# Side-chain substitutions in an antibody Fv modelled against a Clostridiaceae protein

The target, a putative Se/S carrier protein-like domain-containing protein from Clostridiaceae, was represented by this sequence: MQYEEQYIFVFASNYHGYYIEELLKRHNIKCTLRKAPRAVGKSCNTAIYISEKDLEKAVGLIKQGKTTYQGLYKISIAADHTTEYVKINM

The starting antibody Fv was: VH: QVELVQSGAEVKKPGESLKISCKGSGYTFTSYYIGWVRQAPGKGLEWMGEIYAKRSSIEYSPSFQGQVTISADKSISTAYLQWSSLKASDTAMYYCARAGLKGQEFDYWGQGTLVTVSS VL: DIALTQPASVSGSPGQSITISCTGTSSDVDGYDYVSWYQQHPGKAPKLMIYEDSKRPSGVSNRFSGSKSGNTASLTISGLQAEDEADYYCSSLIPNTDHIVFGGGTKLTVL

In silico complex, binder last:
Amino acid sequence: MQYEEQYIFVFASNYHGYYIEELLKRHNIKCTLRKAPRAVGKSCNTAIYISEKDLEKAVGLIKQGKTTYQGLYKISIAADHTTEYVKINM
Amino acid sequence: QVELVQSGAEVKKPGESLKISCKGSGYTFTSYYIGWVRQAPGKGLEWMGEIYAKRSSIEYSPSFQGQVTISADKSISTAYLQWSSLKASDTAMYYCARAGLKGQEFDYWGQGTLVTVSS
Amino acid sequence: DIALTQPASVSGSPGQSITISCTGTSSDVDGYDYVSWYQQHPGKAPKLMIYEDSKRPSGVSNRFSGSKSGNTASLTISGLQAEDEADYYCSSLIPNTDHIVFGGGTKLTVL
Repeated sequence: MQYEEQYIFVFASNYHGYYIEELLKRHNIKCTLRKAPRAVGKSCNTAIYISEKDLEKAVGLIKQGKTTYQGLYKISIAADHTTEYVKINM
Repeated sequence: QVELVQSGAEVKKPGESLKISCKGSGYTFTSYYIGWVRQAPGKGLEWMGEIYAKRSSIEYSPSFQGQVTISADKSISTAYLQWSSLKASDTAMYYCARAGLKGQEFDYWGQGTLVTVSS
Repeated sequence: DIALTQPASVSGSPGQSITISCTGTSSDVDGYDYVSWYQQHPGKAPKLMIYEDSKRPSGVSNRFSGSKSGNTASLTISGLQAEDEADYYCSSLIPNTDHIVFGGGTKLTVL
């Protein structure tokens, strides 16, 4: 995982994840699609990772398209060096 | 021009295997799902499952999980539906159809493959 | 588990308008996912008539219109013609899954 991709969208449906990946790429937003971390999703959920600089644009595009996501999270490193996922309300 | 061409009709006996095909042309095959839809004689449409070849993502309806295998060969833009052991109740028309990612609409359909399974 | 319920049959006279309903049996999301409608004449493959609730593909008559309110989608056919006599199916993605479902189908008879 690259530090620059600090935000993840978690999807309950692969249709939504695959559609949003293609939508963001069409708008020149660099993103990576992977399985969701166990902390924020079930093993079969998909997640799209993006950088902070693209966050507002990505959220706007997703809302405009009316595609739902299960949650949006910021990746954070806790004091004990573990990875935390902080739910973002946008 | 987008086209989905299915393999020809099949007459089979119970217990035989079968693999039918759906070849797409006129579009980027890996950009769409291919869904399989069953229609028993005089009955409605039943979604059997789907494949998104770009990601090798396959899903099955609970009614068909373990009953069929869905696969694709990206190099020849072809999706497959396969039975290891046919039953008389598998007698039906089988359609493939292309589904978009946003609205999951089946915008193009194959002509159908009639599968008849009888003793 | 989610199902899409359609009336088994509807009928109308030439020139009239008819509406076919498609109702989900459960959902707690803000509306259902997009609904599509298909027309099927005997012996033919289904044809997409409406997608994304209300959009028409190129080549589909504007006599066909779709709408959705709550968990019920509707297909309306105005200026009914004999060739509209067919079976009609709705479909949608089951919320929070990768599974598509079709409604049970509606036979339209033009009297």

The site centred on a target helix bearing Tyr15, His16, Tyr18 and Tyr19, with Ser13 and Asn14 at one end and the charged Glu21, Glu22 and Lys25 at the other. Binder residues are marked VH or VL throughout, and numbering is sequential along each chain rather than by an antibody scheme. All structures and outcomes came from prediction, and none was measured experimentally. Each mutant was made from, and compared with, the reference: the best design up to that point.

## VL Asp98Phe

VL Asp98Phe was predicted to destabilize the complex severely. In CDR-L3, the aspartate had hydrogen-bonded to target Ser13 and Asn14, including the latter's backbone. The mutant could not be placed reliably, plausibly because a phenyl ring cannot replace those bonds.

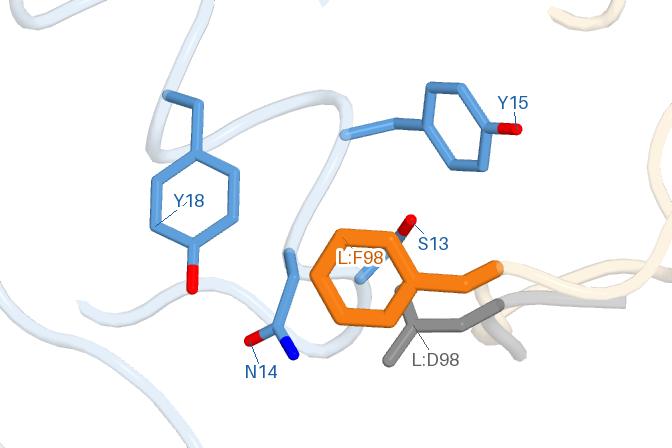
VL Asp98Phe is overlaid on the reference pose, with the old side chain gray, the new one orange and target Ser13, Asn14, Tyr15 and Tyr18 blue. Dashes in these pictures mark polar contacts in a single prediction; the discussion ignores those that don't recur across predictions.

## VH Arg55His/Leu101Asp

VH Arg55His/Leu101Asp scored far below the reference. The CDR-H2 arginine had formed a salt bridge with target Glu21, while the CDR-H3 leucine lay against target Tyr18 and Tyr19. No dependable pose emerged; losing the salt bridge or placing a carboxylate against aromatic rings could each have been costly.

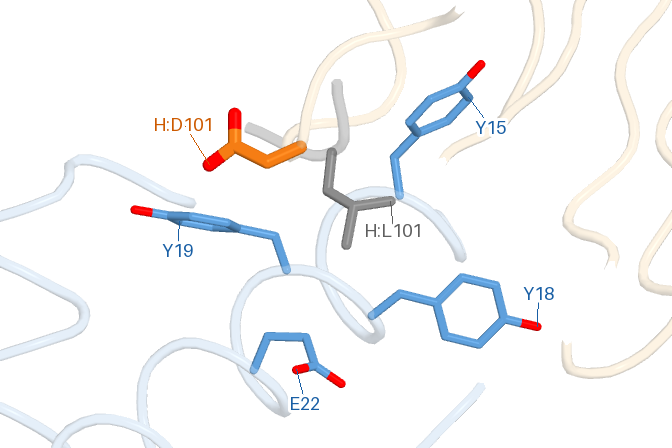
VH Leu101Asp is superimposed on the reference pose near target Tyr18, Tyr19 and Glu22.

## VH Tyr33Trp/Tyr52Phe

With VH Tyr33Trp/Tyr52Phe, computed binding went down. Both rings, in CDR-H1 and CDR-H2 respectively, kept their partners, and the tryptophan also reached target Asn14. Although hydrogen bonds appeared elsewhere, VL Thr97 and Asp98 lost theirs to target Ser13, suggesting a shift in how the Fv sat.

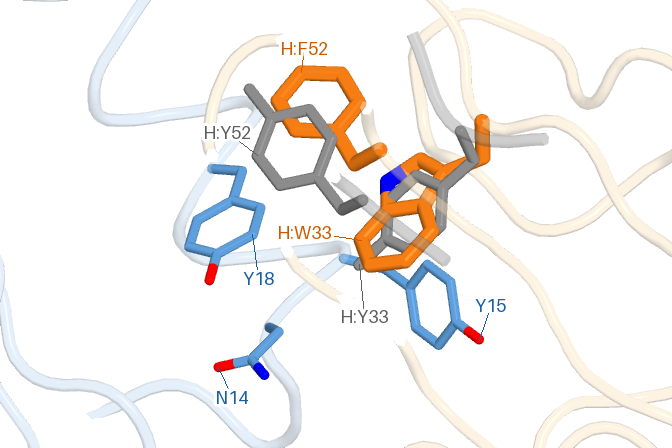
VH Tyr33Trp/Tyr52Phe is shown with target Asn14, Tyr15 and Tyr18.

## VH Lys102Trp

VH Lys102Trp came out far behind in the prediction. The CDR-H3 lysine had rested against target Tyr19. A rigid, neutral indole may have fitted poorly in place of this flexible cation, although the mutant's pose was too uncertain to tell.

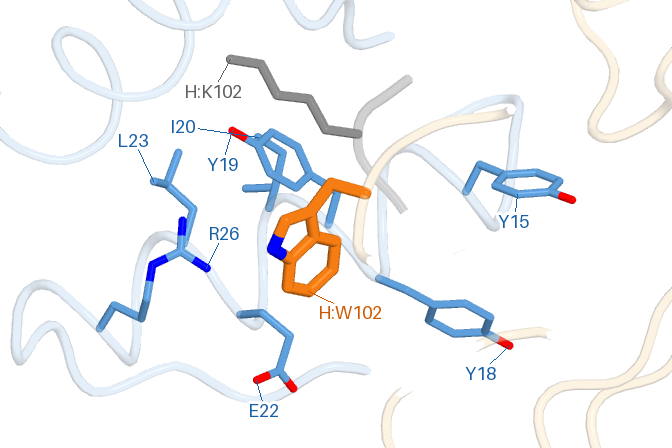
VH Lys102Trp is overlaid on the reference pose among target Tyr19, Glu22, Leu23 and Arg26.

## VH Arg55Tyr

The modelled interface improved with VH Arg55Tyr, which became the reference. The arginine had paired with target Glu21 but also lay near the positive target Lys25. Tyrosine kept the contact with target Tyr18 and both packed against and hydrogen-bonded to Glu21, which gained a salt bridge from VH Lys54. Aromatic packing probably helped; relief of repulsion was less clear, since VH Lys54 now approached Lys25 instead.

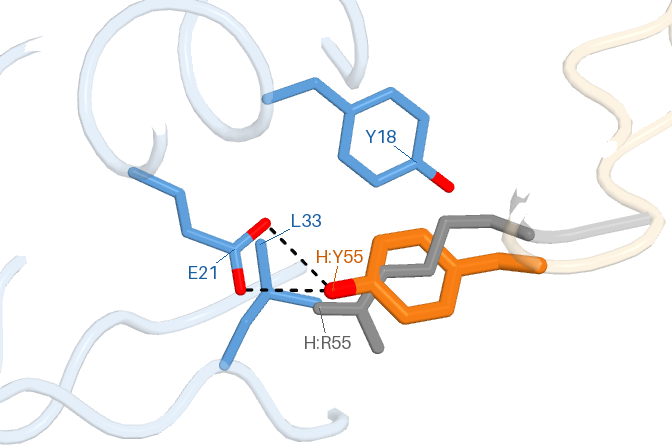
VH Arg55Tyr appears beside target Tyr18, Glu21 and Leu33.

## VH Tyr55Asn/VL Leu93Gln

Computed binding fell sharply with VH Tyr55Asn/VL Leu93Gln. Polar amides replaced the ring against target Tyr18 and Glu21 and the CDR-L3 leucine against target Tyr15. Lost nonpolar packing was a likely cause, but there was no trustworthy pose to confirm it.

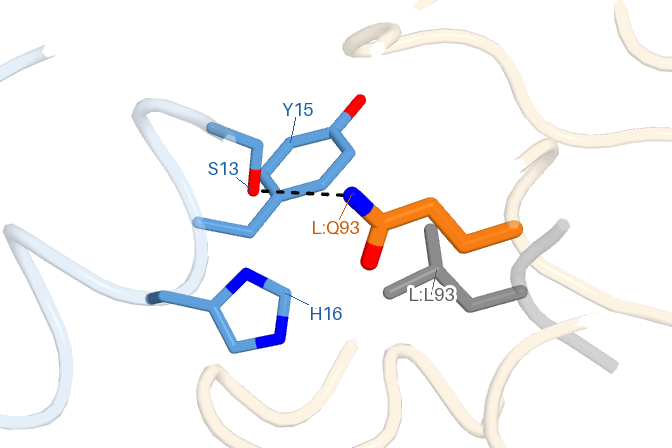
VL Leu93Gln is shown with target Ser13, Tyr15 and His16.

## VH Tyr33Arg/Ser57Arg

VH Tyr33Arg/Ser57Arg was predicted to destabilize the complex greatly. VH Arg57, in CDR-H2, preserved the serine's hydrogen bond to target Tyr18 and reached target Asn14. However, VH Arg33 lost contact with Tyr18, and the salt bridge from VH Lys54 to target Glu21 disappeared. Two added cations may have suited this aromatic surface poorly.

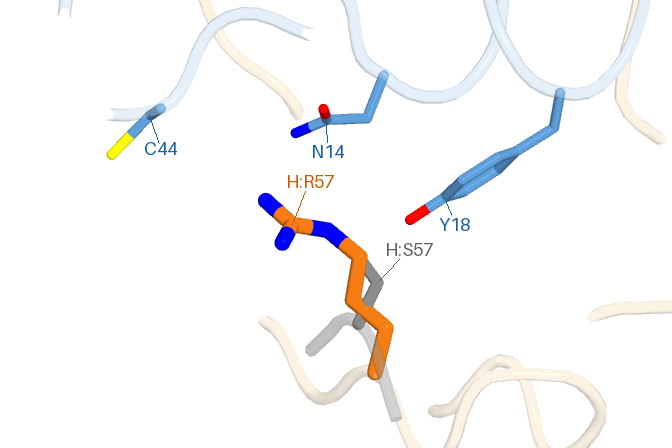
VH Ser57Arg is drawn with target Asn14, Tyr18 and Cys44.

## VH Glu50Leu/VL Asn96Met

VH Glu50Leu/VL Asn96Met scored above the reference, and both substitutions were carried forward. The CDR-H2 leucine gave up glutamate's hydrogen bond to target Tyr15 but still lay against the ring, perhaps sparing the cost of burying a charge. The CDR-L3 methionine made no persistent contact, whereas asparagine had touched target Ala12. Nearby, VL Pro95 gained contact with target His16, and VH Leu101 exchanged target Tyr18 for Glu22. Neither substitution could be credited alone.

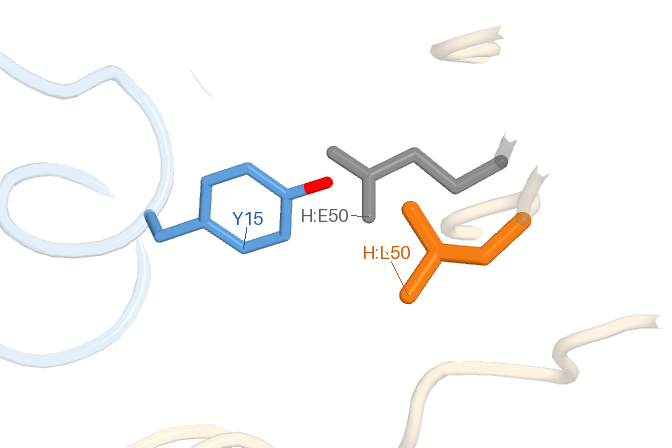
VH Glu50Leu appears beside target Tyr15.

## VH Tyr33Phe/Lys102Arg

VH Tyr33Phe/Lys102Arg left computed binding essentially unchanged and was not retained. Phenylalanine kept the contacts with target Tyr15 and Tyr18, while arginine stayed on target Tyr19 and added a hydrogen bond to the target Gly65 backbone. Loss of a bond between VL Asp98 and target Asn14 may have offset that gain.

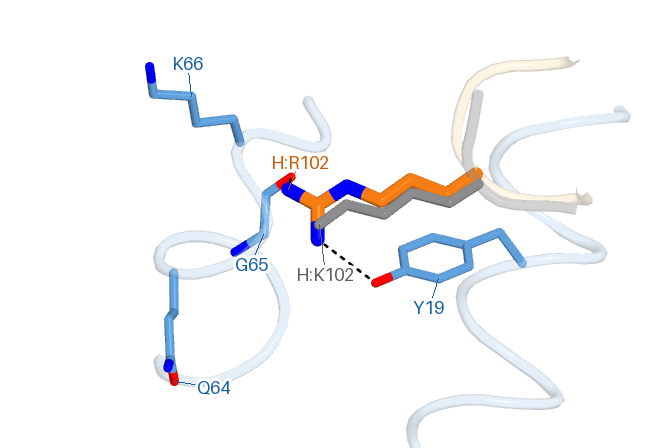
VH Lys102Arg is shown with target Tyr19, Gln64, Gly65 and Lys66.

## VH Leu50Glu/Lys102Arg

The prediction put VH Leu50Glu/Lys102Arg far behind. The mutant had no well-defined pose. Because the arginine had just been tolerated, suspicion fell on the charge restored beside target Tyr15, although earlier designs had accommodated that glutamate and the combination could have been responsible.

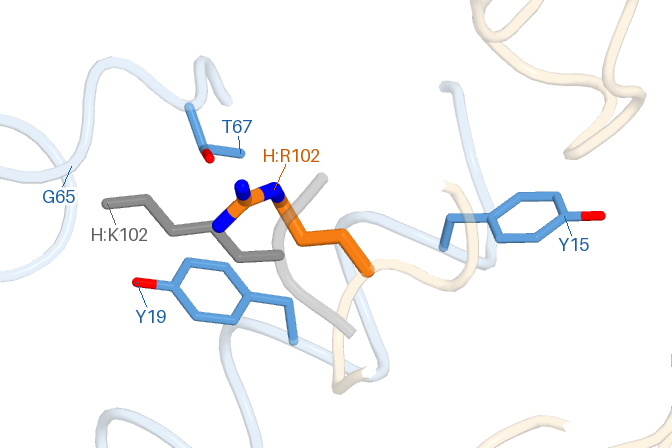
VH Lys102Arg is overlaid on the reference pose near target Tyr15, Tyr19, Gly65 and Thr67.

## VH Lys102Val

VH Lys102Val scored far below the reference. Its placement was unresolved, but the short, branched valine may have lacked lysine's reach across target Tyr19. Together with the tryptophan result, this suggested a need for flexibility and length, positive charge, or both.

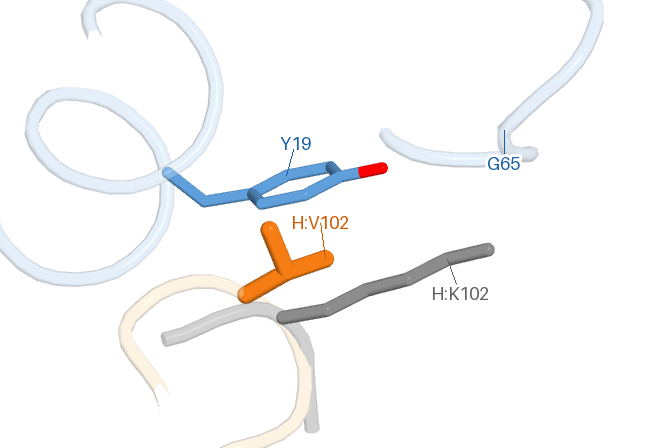
VH Lys102Val is superimposed on the reference pose beside target Tyr19 and Gly65.

## VH Tyr33Phe/VL Pro95Ile

VH Tyr33Phe/VL Pro95Ile was predicted to stabilize the complex and became the reference. Phenylalanine still met target Tyr15 and Tyr18, and isoleucine took over proline's contact with target His16. VL Asp98 lost a hydrogen bond to target Asn14, and VL Ile100 left Tyr15, so the contacts did not explain the gain. Removing proline might have relaxed CDR-L3, but that substitution was never tested alone.

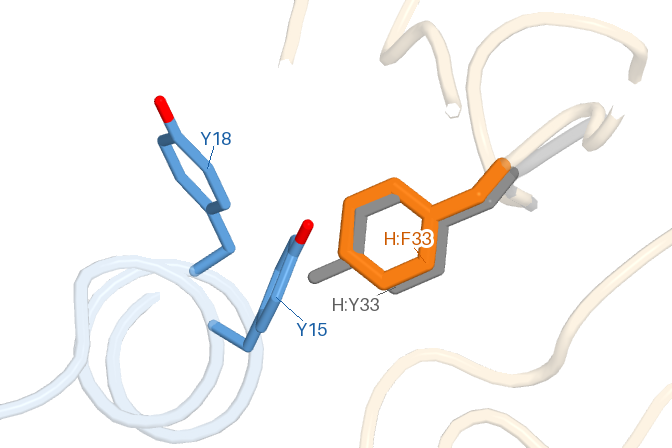
VH Tyr33Phe is drawn with target Tyr15 and Tyr18.

## VH Tyr52Ser

The modelled interface deteriorated markedly with VH Tyr52Ser. The tyrosine had packed against target Tyr18, whereas serine made no lasting contact. VH Ser57 also lost its hydrogen bond to Tyr18, and VH Lys54 its salt bridge to target Glu21, implying that the ring helped position CDR-H2.

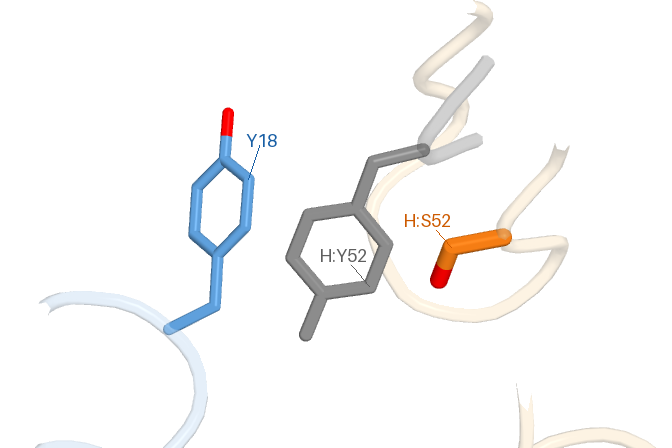
VH Tyr52Ser appears beside target Tyr18.

## VL Leu93Val/Asp98Tyr

VL Leu93Val/Asp98Tyr sent computed binding steeply down. The shorter valine no longer reached target Tyr15. Tyrosine touched target Ser13 and Tyr15 but kept none of aspartate's hydrogen bonds, and VL Asp33 in CDR-L1 lost its bond to target His16. As with phenylalanine earlier, a ring seemed a poor replacement for VL Asp98.

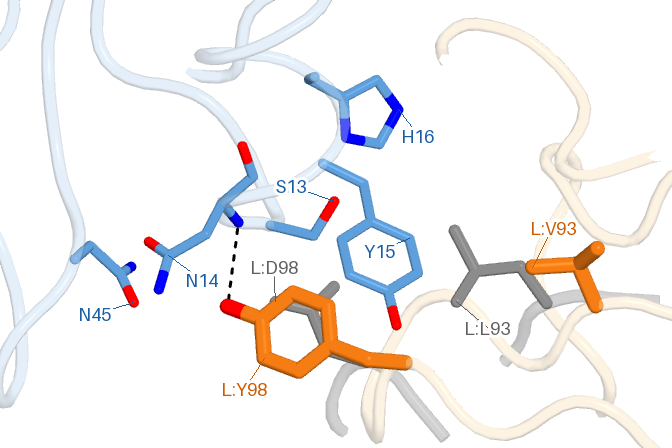
VL Leu93Val/Asp98Tyr is shown with target Ser13, Asn14, Tyr15 and His16.

## VH Leu50Glu/Tyr55Arg

The double reversion VH Leu50Glu/Tyr55Arg came out far behind in the prediction. Glutamate regained its hydrogen bond to target Tyr15, and arginine its salt bridge to target Glu21, while VH Lys54 lost its own. These restored bonds apparently failed to repay the cost of desolvating charges and returning arginine near target Lys25.

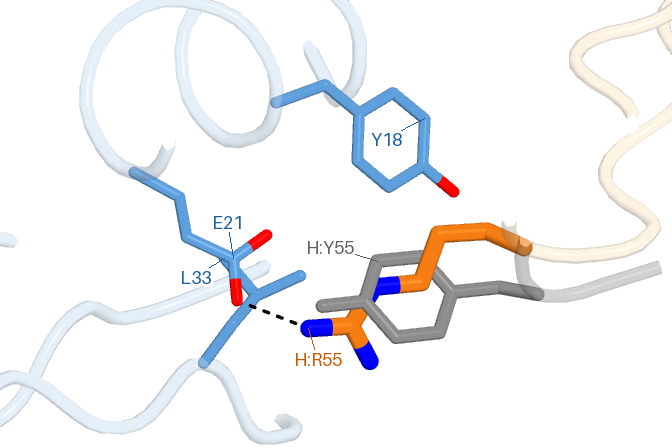
VH Tyr55Arg is drawn with target Tyr18, Glu21 and Leu33.

## VH Tyr55Arg/Leu101Pro

VH Tyr55Arg/Leu101Pro scored far below the reference. It removed the ring against target Tyr18, Glu21 and Leu33 and the leucine against target Tyr19 and Glu22. Proline may also have distorted CDR-H3, but no credible pose was obtained and the effects could not be separated.

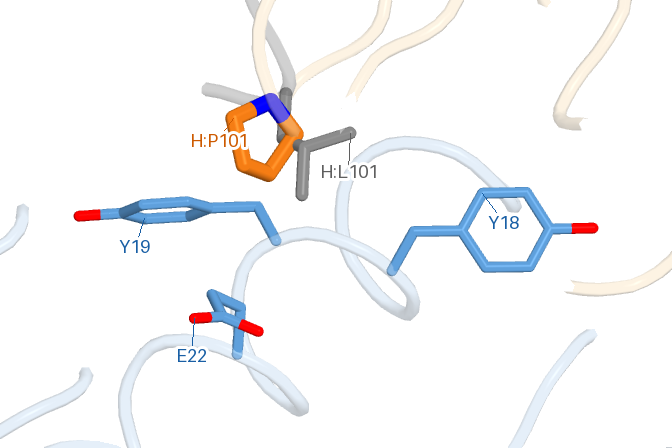
VH Leu101Pro is overlaid on the reference pose near target Tyr18, Tyr19 and Glu22.

## The resulting design and the target's preferences

The best design carried VH Tyr33Phe/Glu50Leu/Arg55Tyr and VL Pro95Ile/Asn96Met. It scored far above the starting Fv, with a confidently predicted interface.

Its sequence was: VH: QVELVQSGAEVKKPGESLKISCKGSGYTFTSYFIGWVRQAPGKGLEWMGLIYAKYSSIEYSPSFQGQVTISADKSISTAYLQWSSLKASDTAMYYCARAGLKGQEFDYWGQGTLVTVSS VL: DIALTQPASVSGSPGQSITISCTGTSSDVDGYDYVSWYQQHPGKAPKLMIYEDSKRPSGVSNRFSGSKSGNTASLTISGLQAEDEADYYCSSLIIMTDHIVFGGGTKLTVL

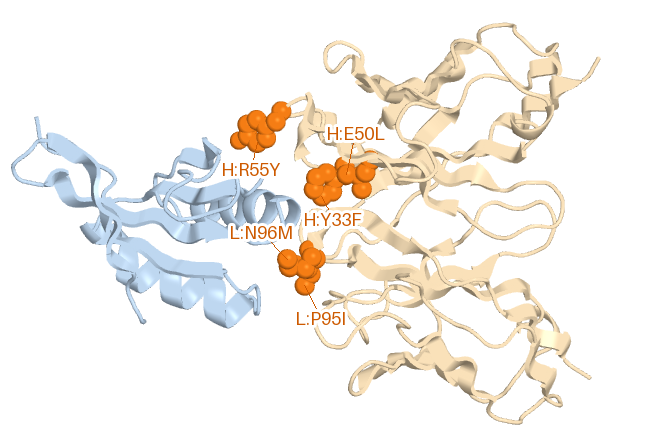
The whole final complex is shown with the target pale blue, the binder pale orange and side chains differing from the start as orange spheres.

The predictions favored largely uncharged packing around the target's tyrosines. Target Tyr15 was met by VH Phe33, Leu50 and Gln104 and VL Leu93, and target Tyr18 by rings at VH 33, 52 and 55. Single substitutions supported the tyrosines at VH 52 and 55, whereas the evidence for VH Phe33, Leu50 and Leu101 and VL Leu93 and Ile95 came only from pairs.

Around this core, the preferred design kept a small hydrogen-bond acceptor, VL Asp98, at target Ser13 and Asn14, and a long, flexible cation at VH 102 by target Tyr19 and Gly65. VH Lys54, VH Ser57 and VL Asp33 supplied further polar contacts. The predictions disfavored rings at VL 98, tryptophan or valine at VH 102, truncation of VH Tyr52 and, less certainly, new charges or polar amides against the target's aromatic face.